Student: The target is a STAS domain-containing protein from Micrococcales, with this sequence: MPNTVAADPTLPLPERGHVWLDESDPALLLMSGEVDVAVVEELRDRLGVESARGTDLAAALPQVRAVDMSAVTFADSSAVGLLAGLVMALQPAGERLAVRGIGPAVETLLEVTGLLPHLAVEG

The starting minibinder is: MSEEEIRDFIRQLDSLLKLLPDNGDFEYEIFANIIFKESEEEYRKRLKKRLKRFAKRVKELAKDSPELKEAFEEVEKKYPGFLEED

This is the structural model for those sequences.
């Protein structure tokens, strides 16, 4: 049985996060739930990549131009690594990664690491 | 700010602090060489300073909740001396 994260009995158990490409728009990467190292490693496995480092994951996602984080409830440094890889992958074309739906905790994480100014934050 | 949001900050602080001592698993190359165009040492110093500021803010936010204060203190134990100023 998975451990509960919170002691509050009125809260549901946290859902495991997910990261996937939108079926209709291959330039759009979607994220949901709690995006941590396990979620990023799951993405690595689905993409058939040897490493969960942002550079390697982004190389397997060359079409991505935007990330929708509106369903994200938590993100840690693993999510930052992925986003940083996507930012790096777009720099040769002079393009900025668009990111939408970030909440206060994700915004703080991106600010502390220094990635936030390099994103096109869309609301 | 809700207690849930503060707990998320504590978890994020823990995630970021574990990157400083060993430097093995984070994309320092991307941040240093590509994004900021500085050495990895310079980026790590910048990150450490920002993390100290963030940690002090989280400590203040958590101070009035015994549960959050305990959670923050558990992170402090993992990284002894990080919040101490020279």
């Amino acid at each position: 049985m998975p451990n509960t994260v919170a002691a509050d009995p009125t809260l549901p158990l946290p859902e495991r996060g997910h990261v996937w490409l939108d079926e209709s728009d291959p330039a759009l990467l979607l994220m949901s739930g709690e995006v941590d190292v396990a979620v990023v490693e799951e993405l690595r496995d689905r993409l058939g990549v040897e490493s969960a480092r942002g550079t390697d994951l982004a190389a397997a996602l060359p079409q991505v131009r935007a990330v929708d984080m509106s369903a994200v409830t938590f993100a840690d440094s693993s999510a930052v690594g992925l986003l940083a890889g996507l930012v790096m992958a777009l720099q040769p074309a002079g393009e900025r990664l668009a990111v939408r739906g970030i909440g206060p905790a994700v915004e703080t994480l991106l600010e502390v690491t220094g990635l936030l100014p390099h994103l096109a934050v869309e609301g | 700010m809700s207690e849930e949001e503060i707990r998320d900050f504590i978890r994020q602080l823990d995630s970021l602090l574990k990157l400083l001592p060993d430097n093995g698993d984070f994309e320092y190359e991307i941040f240093a060489n590509i994004i900021f165009k500085e050495s990895e040492e310079e980026y790590r110093k910048r990150l450490k300073k920002r993390l100290k500021r963030f940690a002090k803010r989280v400590k203040e936010l958590a101070k009035d909740s015994p549960e959050l204060k305990e959670a923050f203190e558990e992170v402090e134990k993992k990284y002894p001396g990080f919040l101490e100023e020279d």

Tutor: Every structure and every shift in binding here comes from computation, not measurement.

Student: What does R11→A/F26→L/L47→W do to the binder?

Tutor: It is predicted to diminish binding greatly. In helix 1, A11 cannot keep arginine's salt bridge to the target's E34. In helix 2, L26 meets target R53 instead of V80, while bulky W47 in helix 3 hardly reaches target V112. Any of these could contribute.

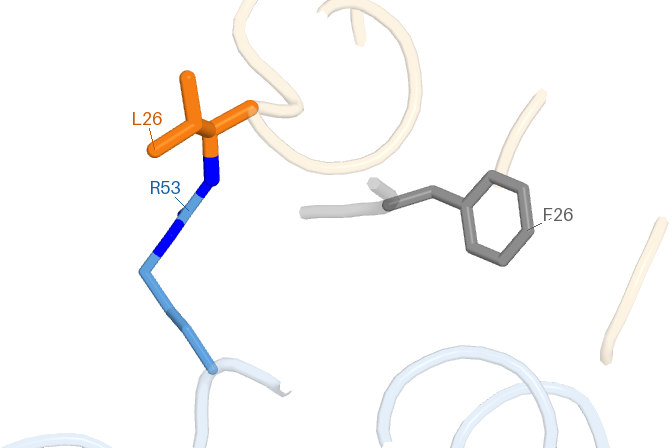
F26→L near target R53, with the old binder overlaid on the new pose; the old side chain is gray, the new orange and the target blue. Only one of the repeated predictions is pictured each time, with dashes for its possible hydrogen bonds; the discussion ignores those that don't recur across predictions.

Student: And S15→D/F31→I?

Tutor: This candidate is predicted to boost binding and becomes the parent sequence. D15 in helix 1 keeps serine's hydrogen bonds to target S77, despite the like charge of target D76 nearby. In helix 2, F31 touched target V80, A84, T113 and L115; I31 keeps only A84, but binder I35 gains A84 and V87. The smaller residue may let the helix settle differently.

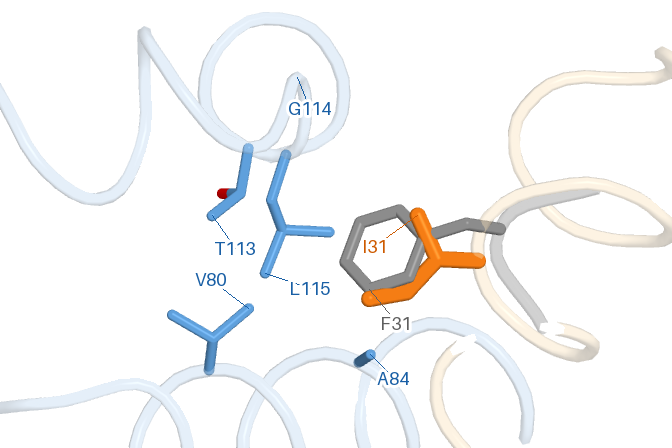
F31→I with target V80, A84, T113 and L115.

Student: What about I31→D/I34→K/Y43→F?

Tutor: That is predicted to diminish binding. D31 leaves target A84 for M88, which K34 still touches, putting charges beside a nonpolar surface. F43 in helix 3 lacks the hydroxyl that bonded to the backbone of target T113, another plausible cost.

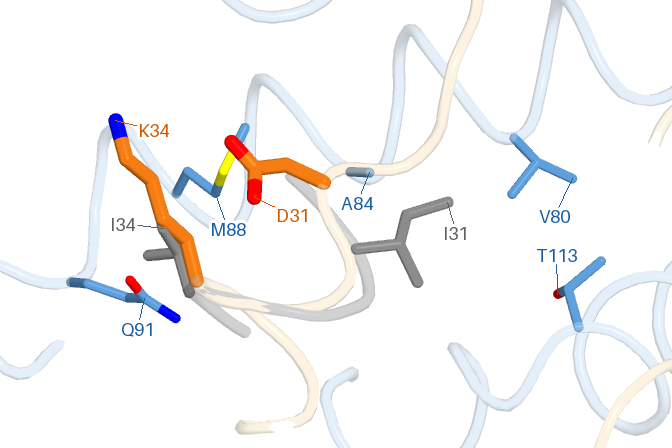
I31→D/I34→K with target A84, M88 and Q91.

Student: How does F26→E/F54→L fare?

Tutor: A large drop in binding is predicted. E26 only grazes target R53, where phenylalanine rested, while L54 in helix 3 retains target T108 and V112. These modest differences hardly explain the size of the loss.

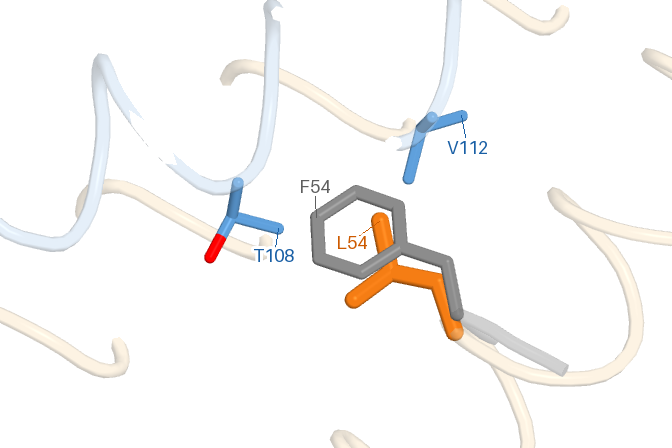
F54→L with target T108 and V112.

Student: What happens with Q12→I/I30→E?

Tutor: The pair is predicted to boost binding, so it joins the parent sequence. In helix 1, I12 gives up glutamine's hydrogen bonds to the backbone of target A75 and A105, but keeps packing against F74 and A105 and adds L109. That greasy patch plausibly suits isoleucine. In helix 2, E30 shifts from target T55 to M88. Neither replacement can take sole credit.

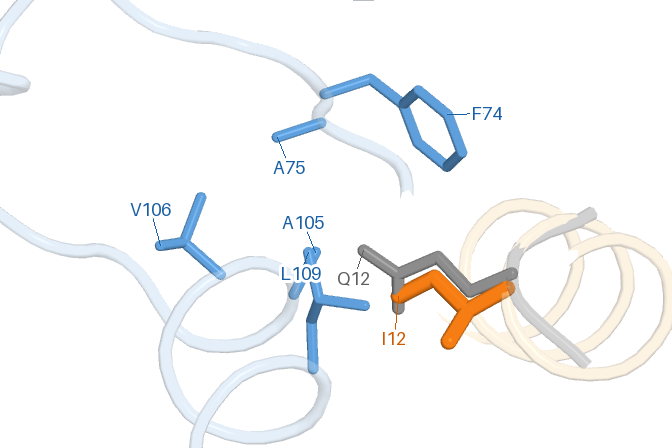
Q12→I with target F74, A75, A105 and L109.

Student: And E27→Y/Y43→N?

Tutor: They are predicted to diminish binding sharply, and no reliable pose emerges. E27 in helix 2 had a salt bridge to target R53 and hydrogen bonds to G54 and T55, while Y43 bonded to the backbone of target T113. Tyrosine lacks the charge, and asparagine probably lacks the reach.

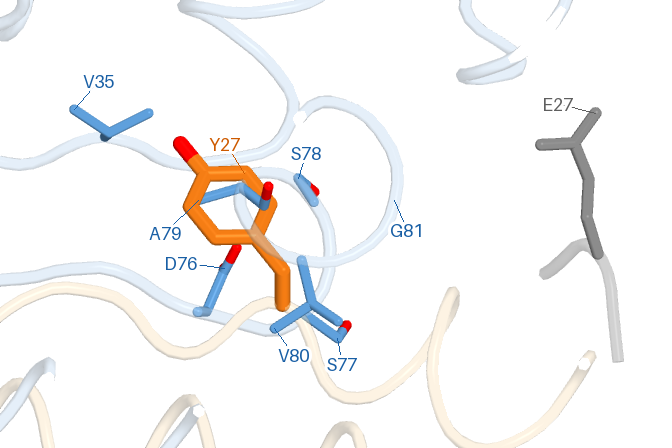
E27→Y overlaid on the earlier design's pose, near target D76, S77, V80 and G81.

Student: What does L47→F/F54→I do?

Tutor: This is predicted to diminish binding substantially. Both helix 3 positions keep their partners, and F47 adds target T113, which binder L16 loses. The contacts offer no clear cause, though the new shapes might disturb packing between the binder's helices.

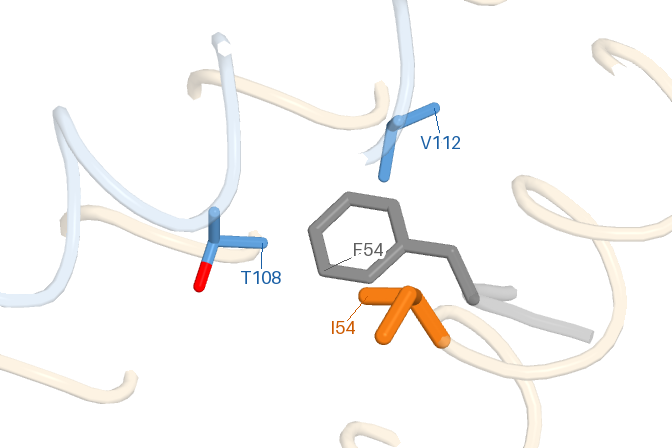
F54→I with target T108 and V112.

Student: How about F9→V/E30→I?

Tutor: Predicted binding falls steeply. In helix 1, the smaller V9 touches target A105 instead of T108. I30 returns from target M88 to T55, and binder F26 loses target V80. Losing the ring, the acid or both may be responsible.

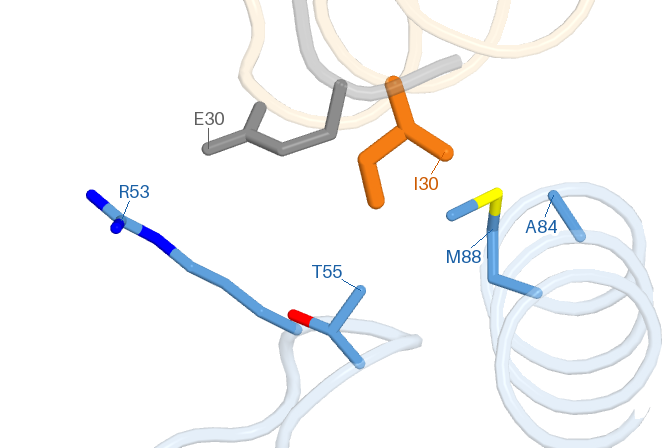
E30→I with target R53, T55, A84 and M88.

Student: And L19→M/L47→P/F54→M?

Tutor: These are predicted to diminish binding severely, leaving no trustworthy pose. L19 in helix 1 only brushed target S77, whereas L47 and F54 lay against target V112. Proline tends to break helices, making P47 a suspect, although its effect is not isolated.

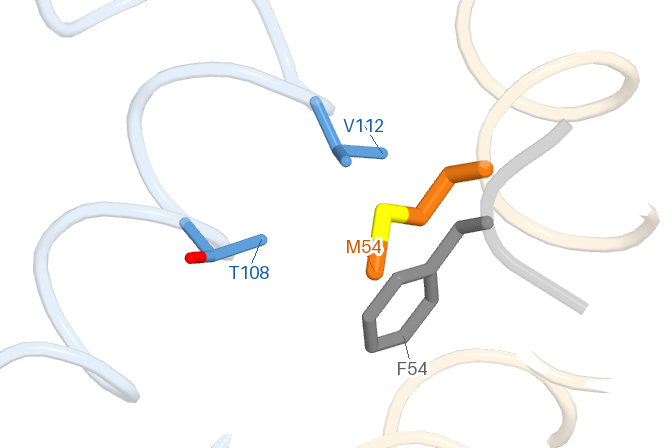
F54→M with target T108 and V112.

Student: What comes of F26→E/E40→L/F54→L?

Tutor: The combination is predicted to boost binding and is carried forward. E26 trades packing on target V80 for a salt bridge with R53. L54 keeps target T108 but leaves V112, and position 40 in helix 3 has no stable target contact before or after. Binder I12 gains target T108, while binder L16 and Y28 gain contacts with S77. F26→E/F54→L fared badly earlier, so the difference presumably involves L40, the intervening Q12→I/I30→E, or both.

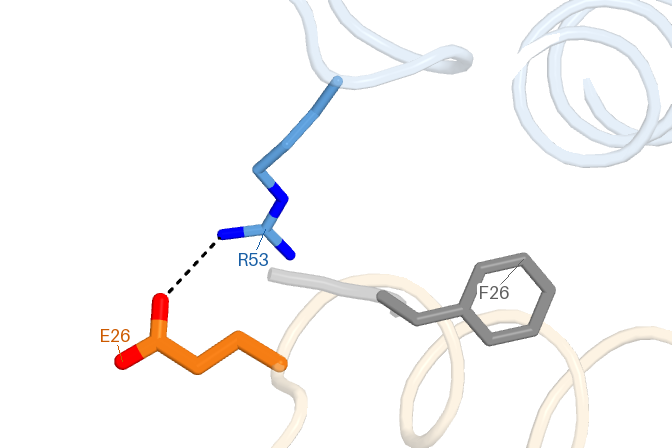
F26→E near target R53, with the old binder overlaid on the new pose.

Student: What about F9→L/I31→F?

Tutor: This candidate is predicted to diminish binding. L9 still touches target T108, and F31 adds target G81 and M88 to A84. However, binder I12 loses T108, and binder L16 and Y28 no longer pack against S77. The larger ring may gain local contact at the expense of the fit elsewhere.

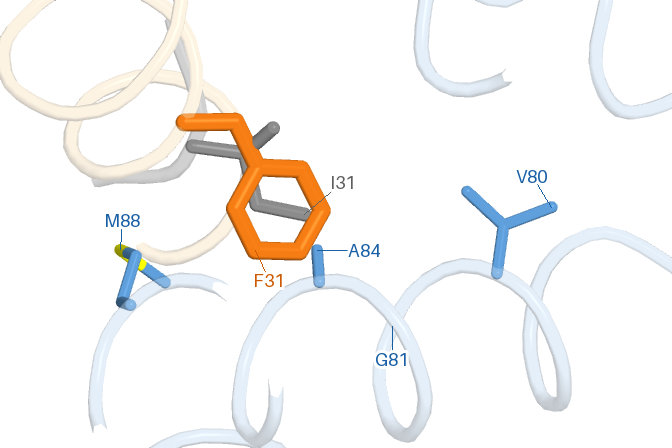
I31→F with target G81, A84 and M88.

Student: And E5→V/I31→F/L51→I?

Tutor: Binding is predicted to weaken here too. V5 in helix 1 settles against target P104, which glutamate only grazed, and F31 adds target V80 and L115. But I51 in helix 3 nearly loses target V112, and binder I12 and L16 again lose contacts. The repeated pattern suggests that position 31 prefers isoleucine.

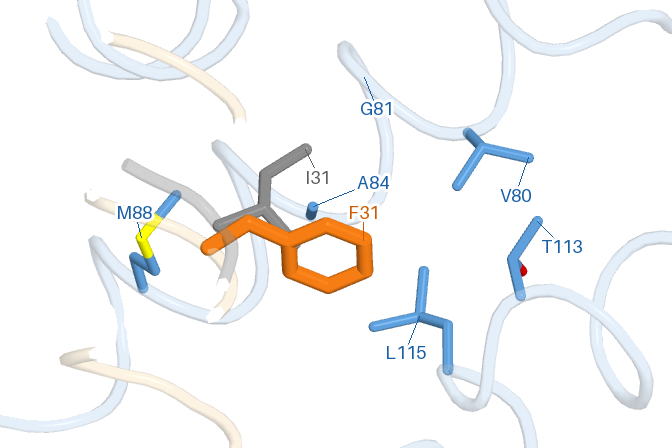
I31→F with target V80, A84 and L115.

Student: How does D15→K/E27→A fare?

Tutor: It is predicted to diminish binding heavily. Lysine might seem a good match for target D76, yet K15 moves to F74 and loses the hydrogen bonds to S77. A27 touches target S77, giving up R53 and the bond to the G54 backbone. Both polar attachments are gone, which probably matters.

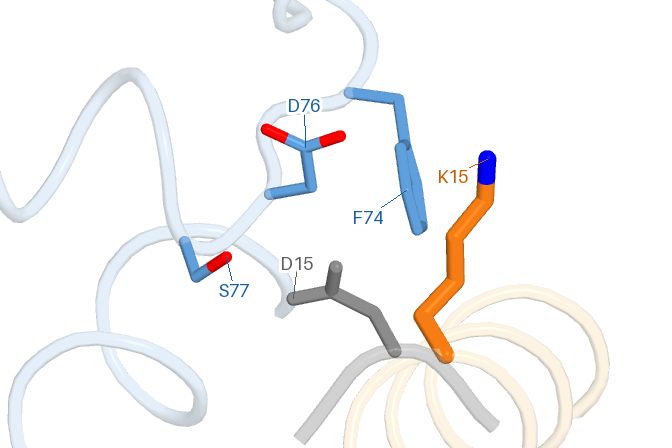
D15→K with target F74, D76 and S77.

Student: What does I34→E/R50→N do?

Tutor: It is predicted to leave binding about the same, so the parent sequence stays. E34 in the binder's helix 2 still touches target M88. In helix 3, N50 preserves arginine's packing and hydrogen bond with target V112. That bond goes to the backbone, so it need not require a charge.

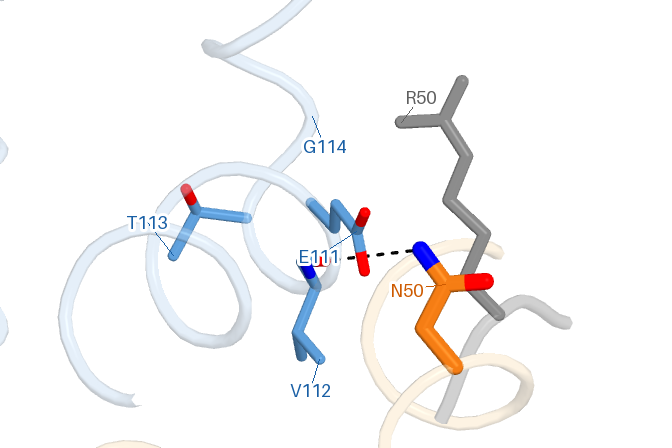
R50→N with target E111, V112 and T113.

Student: And E5→V/I34→E?

Tutor: Predicted binding is essentially unchanged, and neither replacement is kept. V5 gains packing against target P104 with no evident benefit, and binder E34 again keeps target M88. Both positions seem tolerant.

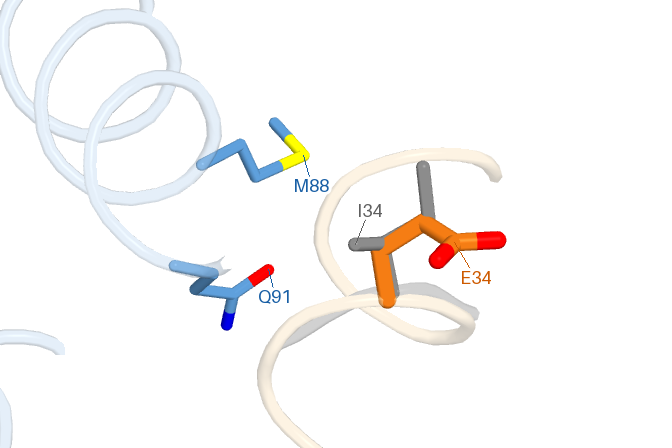
I34→E with target M88 and Q91.

Student: What about D15→N/E27→K?

Tutor: The pair is predicted to diminish binding markedly. N15 retains the hydrogen bonds to target S77 and removes the like charge beside D76. K27, however, leaves target R53 and G54 for S77 and G81, and binder Y28 loses its bond to the S77 backbone. Repulsion from R53 is plausible, and every candidate replacing E27 fares badly, though always alongside another replacement.

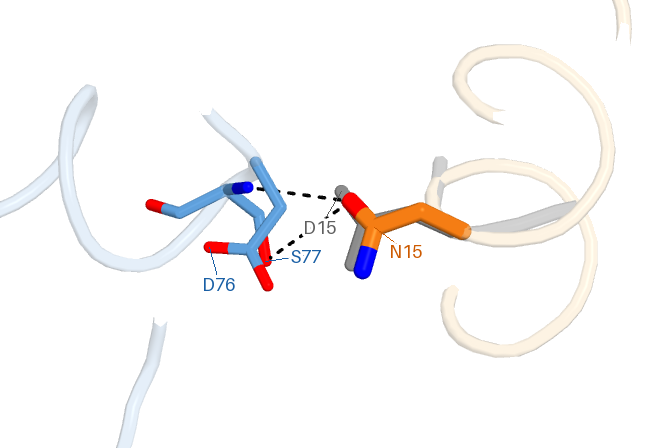
D15→N with target D76 and S77.

Student: Which design comes out best overall?

Tutor: The one carrying Q12→I/S15→D/F26→E/I30→E/F31→I/E40→L/F54→L, which is predicted to boost binding greatly over the start, with a confidently modelled interface. Its sequence is: MSEEEIRDFIRILDDLLKLLPDNGDEEYEEIANIIFKESLEEYRKRLKKRLKRLAKRVKELAKDSPELKEAFEEVEKKYPGFLEED

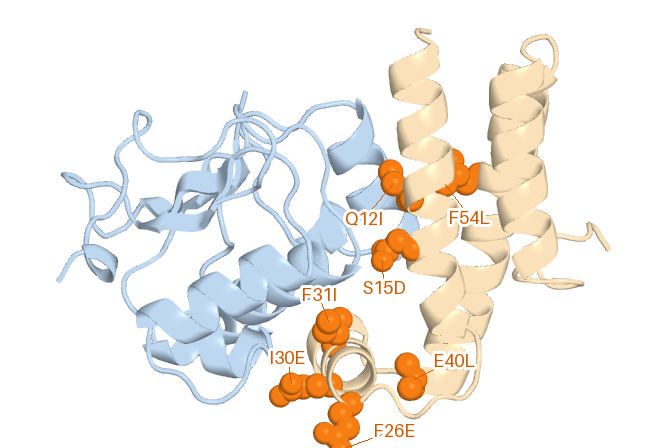
The final complex, with the target pale blue, the binder pale orange and side chains that differ from the start as orange spheres.

Student: So what does this target want from a binder?

Tutor: The predictions favor nonpolar packing bordered by specific polar contacts. In helix 1, hydrophobic F9, I12 and L16 together cover the target's F74, A105, T108, L109 and V112. Binder R11 pairs with target E34, and position 15 suits a short hydrogen-bonding residue, such as aspartate, facing target S77.

In helix 2, the favored design places glutamates at 26, 27 and 30 around target R53, G54 and T55, though E26 depends on its context. Binder Y28 bonds to the backbone of target S77, I31 rests on target A84, and I35 and F36 cover the surface around target L115 and H118. In helix 3, Y43 bonds to the backbone of target T113, and leucines at 47, 51 and 54 line target V112 and T108.

Binder positions 5, 34 and 50 appear more permissive. With the caveat that replacements always come in groups, the predictions argue against removing the acid at 27, lysine at 15, phenylalanine or aspartate at 31, losing the tyrosine at 43, and an aromatic ring or proline at 47.